The surface this binder covers is almost entirely helical, a mix of hydrophobic side chains and charged ones. It belongs to a four-helix bundle copper-binding protein from Colwelliaceae, and the binder is a 68-residue miniprotein that meets it with two helices.

The target sequence: MSDELKSDTKARRNLLKGLLATSAVMAAAPVLSAQDHSHHHHQMTKINKALVNIANECTQHGDECIDHCIELFKSGDTTVARCAETVNEMIVMCHALAKMGTYQSEQLVAVAKICIDVCEVCAEECGKHSKHPQCKACEASCLECIEECKKIIS

The starting binder: DIEEPKELLQFLKNLLADIKDQLRMADREGDQSAETRSDRQDLLDRRAFFRDVIAFLKRYIERMKAAA

Every structure here is modelled, and every verdict on binding is a prediction scored from that model, not a measurement.

At the start, the binder's first helix sets E4, L8 and F11 against the target stretch from Q107 to K113. Its second helix reaches from the target's R13 and K17 to E89 and D117. Each variant is built on the reference, meaning the best design so far, and compared with it. Replacements always name binder residues.

## E35L

What does E35L do in the second helix? It leaves the ranking about the same, so the starting design stays the reference. The glutamate only grazes the target's K10, whereas leucine rests against target L16. The binder also shifts, and its E4 stops packing against target K113, which may offset the new contact.

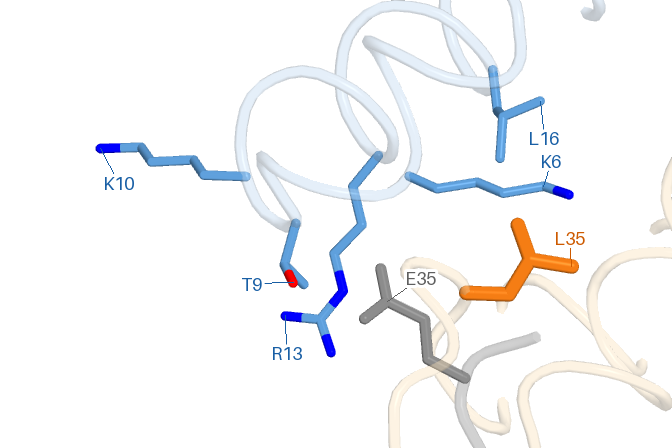
E35L, with the old side chain in gray, the new one in orange, and target K6, T9, K10, R13 and L16 in blue. These views use one predicted model apiece and draw its polar contacts as dashes; only those that persist from model to model count as bonds in the text.

## F11H/L43M

How does F11H/L43M, one replacement in each helix, compare? It is about level and is not kept. Histidine lies against the target's Q107 as phenylalanine does, and neither side chain at 43 finds a steady partner. Elsewhere, binder Y60 loses its packing against target D117.

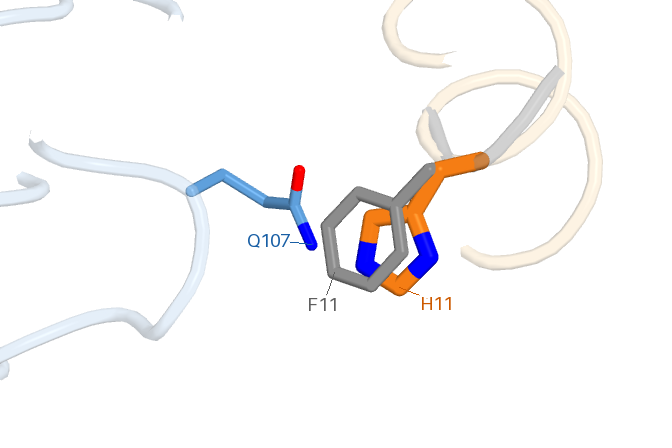
F11H beside target Q107, with the old binder laid onto the new pose.

## A26I/R46G

What if A26I/R46G enlarges a first-helix side chain and removes one from the second? The variant ranks higher and becomes the reference. Isoleucine reaches the target's R13, where alanine has no steady contact. Arginine 46 only skims target L16, K17 and L19, and glycine just brushes L20.

The binder's I19, Q22 and M25 now meet target L16, R13 and T9, respectively. Removing a long, positive side chain near this basic stretch may let the first helix settle in, but the two replacements cannot be credited separately.

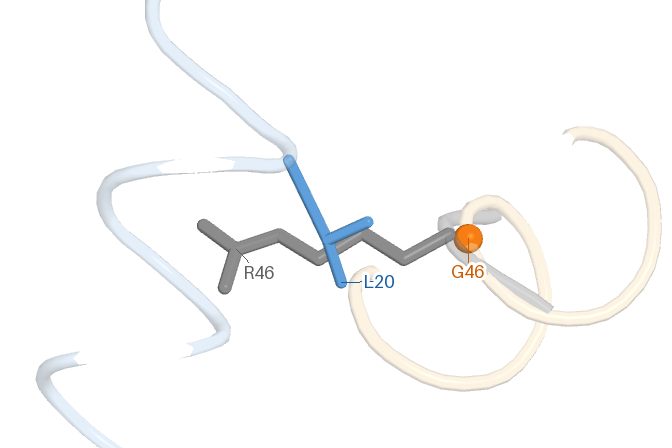
R46G near target L20, with the old binder laid onto the new pose.

## F11Y/Q22E

Does F11Y/Q22E in the first helix move the ranking? Hardly, and the reference stands. Tyrosine keeps the contact with target Q107. Glutamate trades glutamine's hydrogen bond to target R13 for salt bridges with R12 and R13, and also touches L16. The charges match, but exposed salt bridges often repay little more than the cost of displacing water.

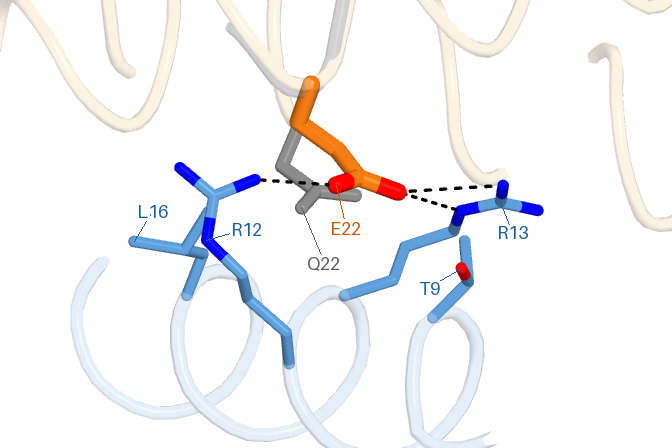
Q22E with target T9, R12, R13 and L16.

## M25L/V53M

What comes of M25L/V53M, a hydrophobic exchange in each helix? It is a predicted loss and is dropped. Methionine 25 rests on the target's T9, which the shorter leucine scarcely reaches. At 53, both valine and methionine contact target A96. Either the lost reach or the added bulk could be responsible.

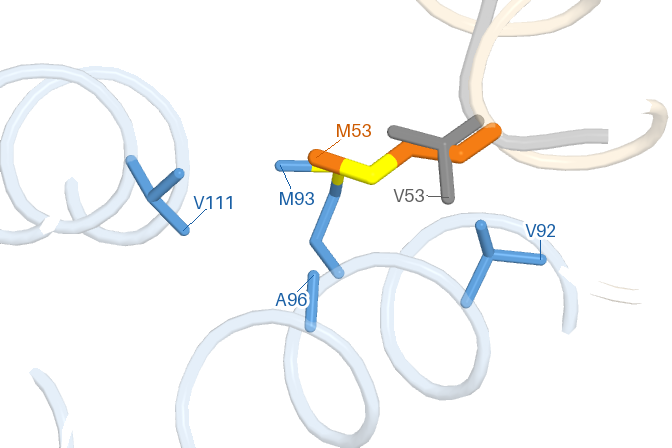
V53M among target V92, M93, A96 and V111.

## L8I

Does L8I, a swap between isomers in the first helix, matter? It ranks far lower, so leucine stays. Leucine fits against the target's Q107 and V111, while isoleucine meets A110 and V111. Binder P5 gains target I114, but packing is lost between binder E4 and target K113, and between binder I19 and target L16. Branching closer to the backbone may change how the whole helix sits.

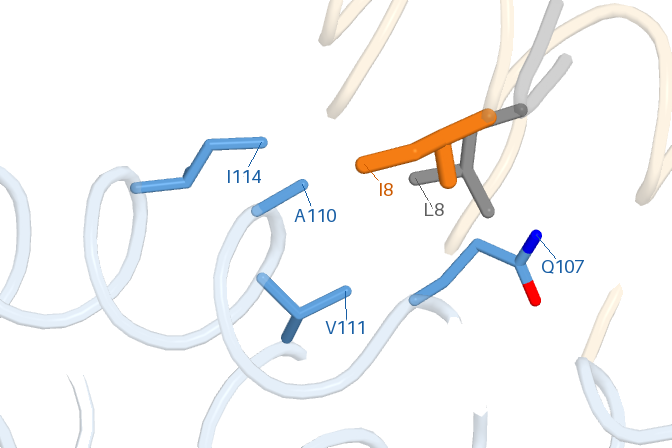
L8I with target Q107, A110, V111 and I114.

## F11Y/I19T

Where does the first-helix pair F11Y/I19T land? It is superior by the score, and both replacements carry forward. Tyrosine lies on the target's Q107 as phenylalanine does, threonine gives up most of isoleucine's contact with target L16, and binder E4 loses its packing against target K113. These contacts do not explain the predicted gain.

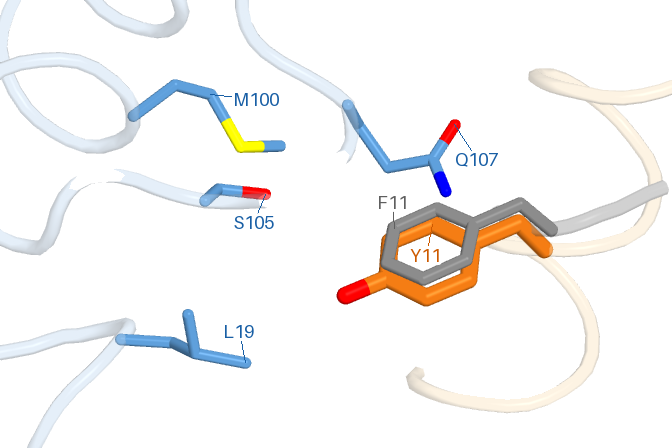
F11Y with target L19, M100, S105 and Q107.

## L12M

What does L12M change in the first helix? The ranking holds about steady, and leucine is retained. Methionine turns a glancing contact with the target's M100 into a fuller one, plausibly through its longer reach, but with no predicted benefit.

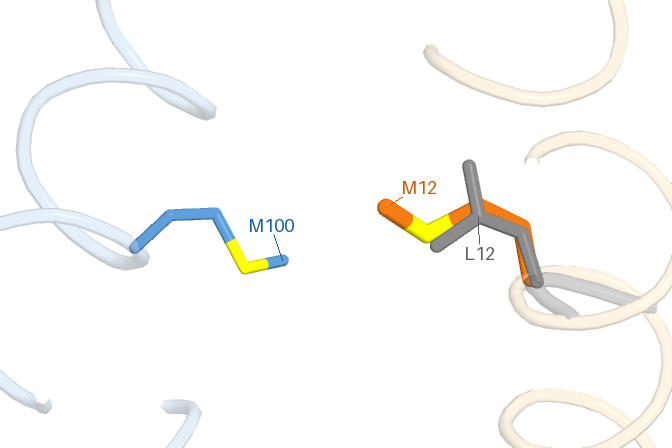
L12M beside target M100.

## D39Y/F56K

How does the second helix respond to D39Y/F56K? The result is a large predicted loss, and the variant is set aside. In the reference, D39 forms salt bridges with the target's K10 and K17, while F56 nestles among target E89, M93, I114 and V118. The variant cannot be placed reliably on the target. Removing a matched charge and putting lysine into a mostly hydrophobic site are both plausible causes.

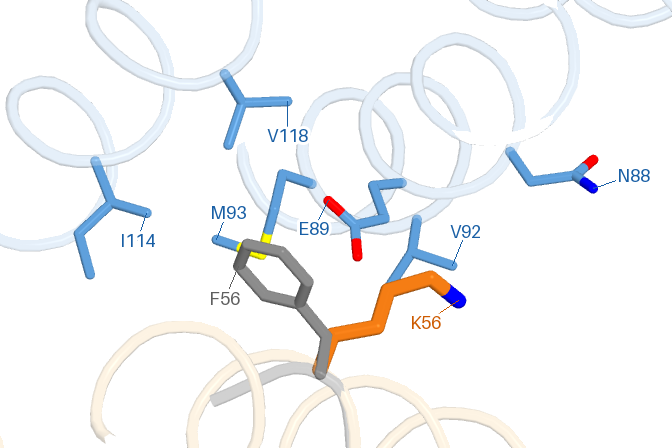
F56K with target N88, E89, V92, M93, I114 and V118, the variant laid onto the earlier design's pose.

## E4M/F56I

What about E4M/F56I, with a nonpolar replacement in each helix? This pair ranks far lower and is not kept. Methionine lies along the target's V109, A110 and K113 but lacks glutamate's salt bridge to K113. Isoleucine touches target E89, V92 and M93, missing the ring's contacts with I114 and V118.

Some packing appears elsewhere, yet binder Y60 loses its hydrogen bond to target D117, and binder R63 its salt bridge to target E89. The ring may seat this end of the helix, although its effect is not isolated.

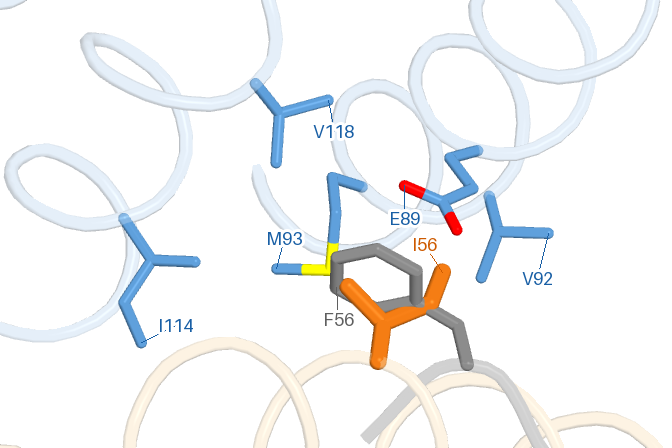
F56I among target E89, V92, M93, I114 and V118.

## Y11L/R63Y

What happens when Y11L/R63Y takes a ring from the first helix and adds one to the second? The variant is far inferior by the score, so the reference stays. There, Y11 leans on the target's Q107 and R63 pairs with target E89, a salt bridge tyrosine cannot make. The variant has no dependable modelled arrangement, and either replacement could be the cause.

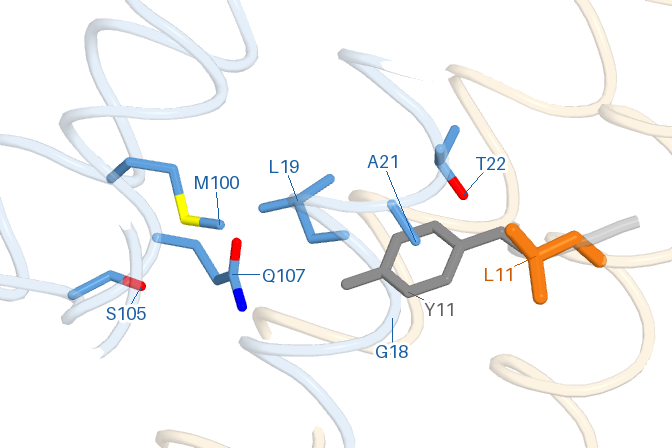
Y11L with nearby target residues, including L19, M100, S105 and Q107.

## D18E/F49D

How does D18E/F49D, an acidic replacement in each helix, fare? It roughly ties and is not adopted. Glutamate 18 preserves the salt bridge to the target's R12 and the contact with L16. Phenylalanine 49 covers target H95, A96 and K99, whereas aspartate touches L19 and hydrogen-bonds to H95. That bond, amid other contacts gained and lost, may help make up for the ring.

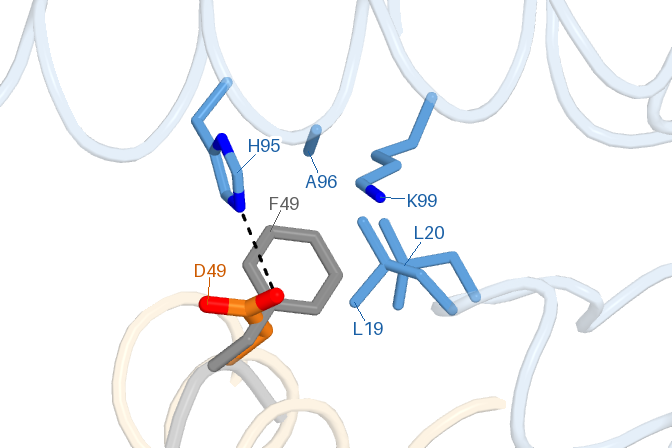
F49D with target L19, L20, H95, A96 and K99.

## E4F/Y60F

What follows when E4F/Y60F puts a phenylalanine in each helix? The pair is expected to hurt badly and is dropped. In the reference, E4 forms a salt bridge with the target's K113, and Y60 rests on target I114 while hydrogen-bonding to D117. Phenylalanine can make neither polar link, which may be why the variant's placement is too uncertain to read.

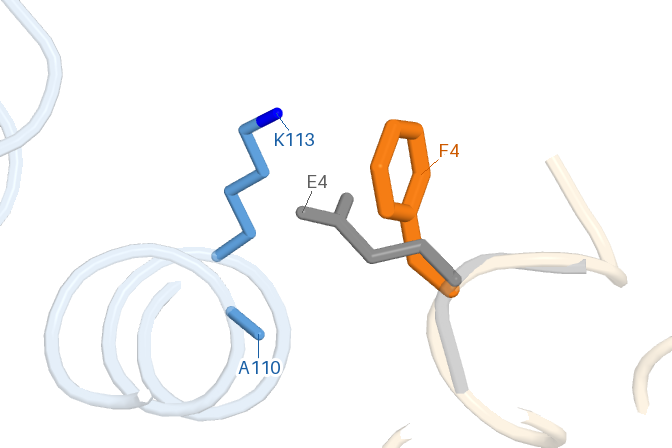
E4F near target A110 and K113, the variant laid onto the earlier design's pose.

## D42I

Does D42I in the second helix make a difference? It brings a predicted gain and becomes the reference. Aspartate only brushes the target's K17 and L20, while isoleucine settles against K17. Lysine has a long hydrocarbon stem beneath its charge, which probably suits a nonpolar neighbour. The variant ranks higher even though binder L15 loses its contact with target L19.

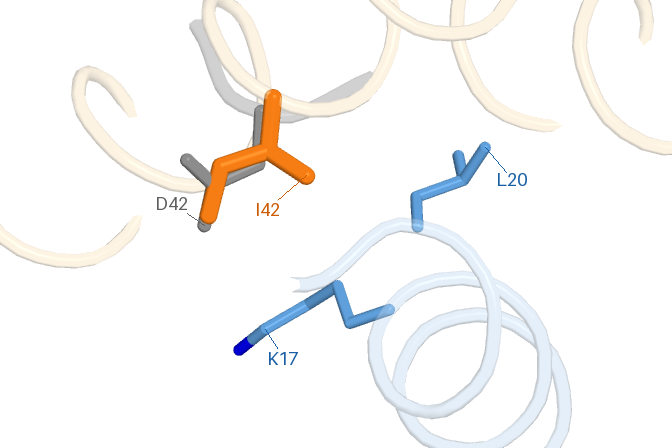
D42I beside target K17 and L20.

## F49Q

What is the effect of F49Q in the second helix? It ranks lower, so phenylalanine stays. The ring's contacts with the target's H95, A96 and K99 shrink to a faint touch on K99, and new packing by binder I42 and V53 does not compensate. Unlike the earlier aspartate, glutamine makes no hydrogen bond to H95, so losing the ring may be costly when nothing takes its place.

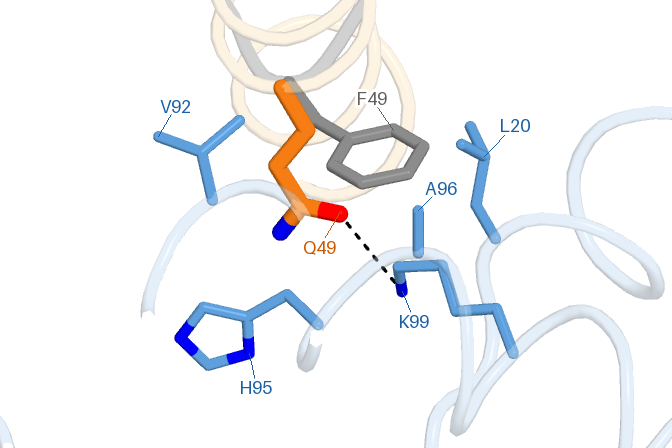
F49Q with target L20, V92, H95, A96 and K99.

## G46I

What if G46I gives this second-helix position a side chain again? The predicted loss is large, and glycine is kept. Isoleucine presses on the target's L20 and V25, where glycine only grazes L20, and the binder shifts. Its D39 picks up target R12 and L16, but its D18 loses both, and its Q22 loses the hydrogen bond to target R13. Bulk here seems to displace the first helix, a reading that also fits the earlier arginine.

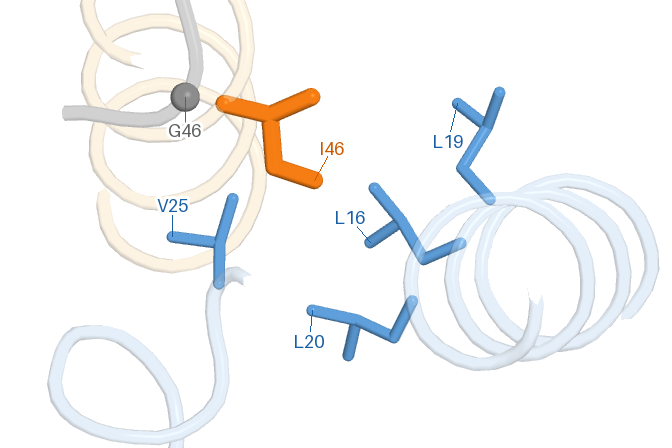
G46I among target L16, L19, L20 and V25.

## E4Y

How does E4Y, early in the first helix, compare? It scores about the same, leaving the reference unchanged. Tyrosine gives up the salt bridge to the target's K113 but spreads over A110, K113 and I114, perhaps an even trade. Since a ring is tolerated here, Y60F becomes the likelier source of the E4F/Y60F loss, though no variant tests it alone.

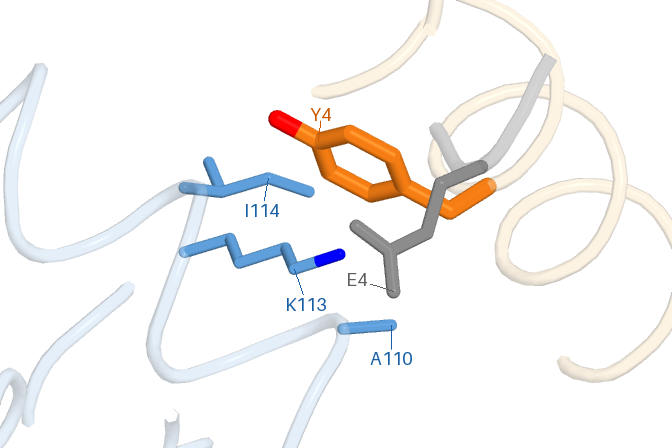
E4Y with target A110, K113 and I114.

## L12F

What does the larger side chain of L12F do in the first helix? There is no clear predicted change, and it is not carried forward. Phenylalanine engages the target's M100, which leucine hardly reaches, and binder L8, L15 and I42 add packing. As with methionine, closer contact with M100 appears to count for little.

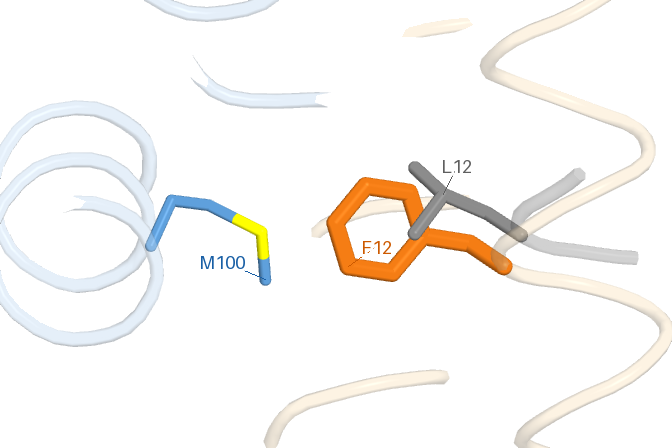
L12F beside target M100.

## Q22E

How does Q22E behave alone in the first helix? It ranks alongside the reference, so glutamine stays. Glutamate again exchanges the hydrogen bond to the target's R13 for salt bridges with R12 and R13. Binder D18 gains packing against target R12 but loses it against L16. With acidic binder residues already serving both arginines, another may add little.

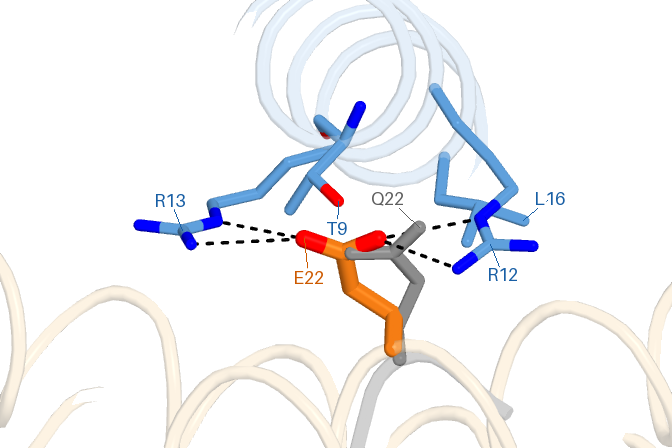
Q22E among target T9, R12, R13 and L16.

## The design and its interface

The best design overall carries F11Y/I19T/A26I/D42I/R46G. It ranks far higher than the start, and its interface is predicted with confidence.

Its sequence: DIEEPKELLQYLKNLLADTKDQLRMIDREGDQSAETRSDRQILLDGRAFFRDVIAFLKRYIERMKAAA

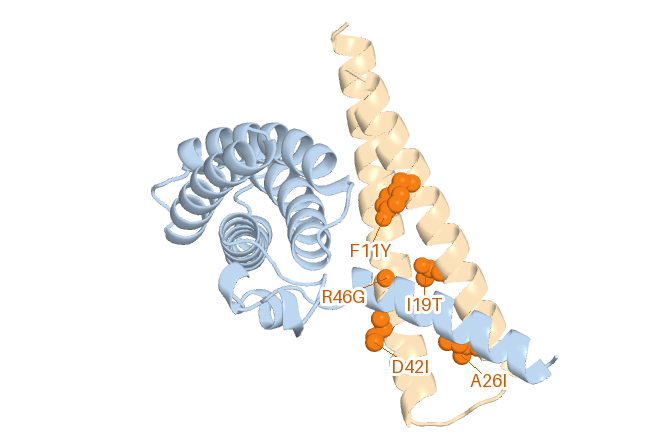
The whole final complex, with the target in pale blue, the binder in pale orange, and side chains that differ from the start as orange spheres.

Along the target's basic stretch, the predictions favor a mix of polar partners and nonpolar packing. Binder D18, E29, E35 and D39 pair with target R12, R13, K10 and K17, respectively, while binder M25, I26 and I42 lie against target T9, R13 and K17. Binder L43 and F50 cover the target's nearby leucines. Glycine is favored at binder position 46, where bulk is best avoided. Of the retained replacements, only D42I shows a predicted gain on its own.

On the rest of the site, the predictions favor leucine over isoleucine at binder position 8, against target Q107 and V111, and phenylalanine over glutamine at 49, across target H95, A96 and K99. Paired replacements suggest, less firmly, keeping a ring at binder position 11, F56 among the target's M93, I114 and V118, and the polar links from binder Y60 to target D117 and binder R63 to target E89. Extra bulk at binder position 12 or extra charge at 22 is expected to do little, and variants that disturb F56, Y60 or R63 all rank far lower, so those are the side chains to leave in place.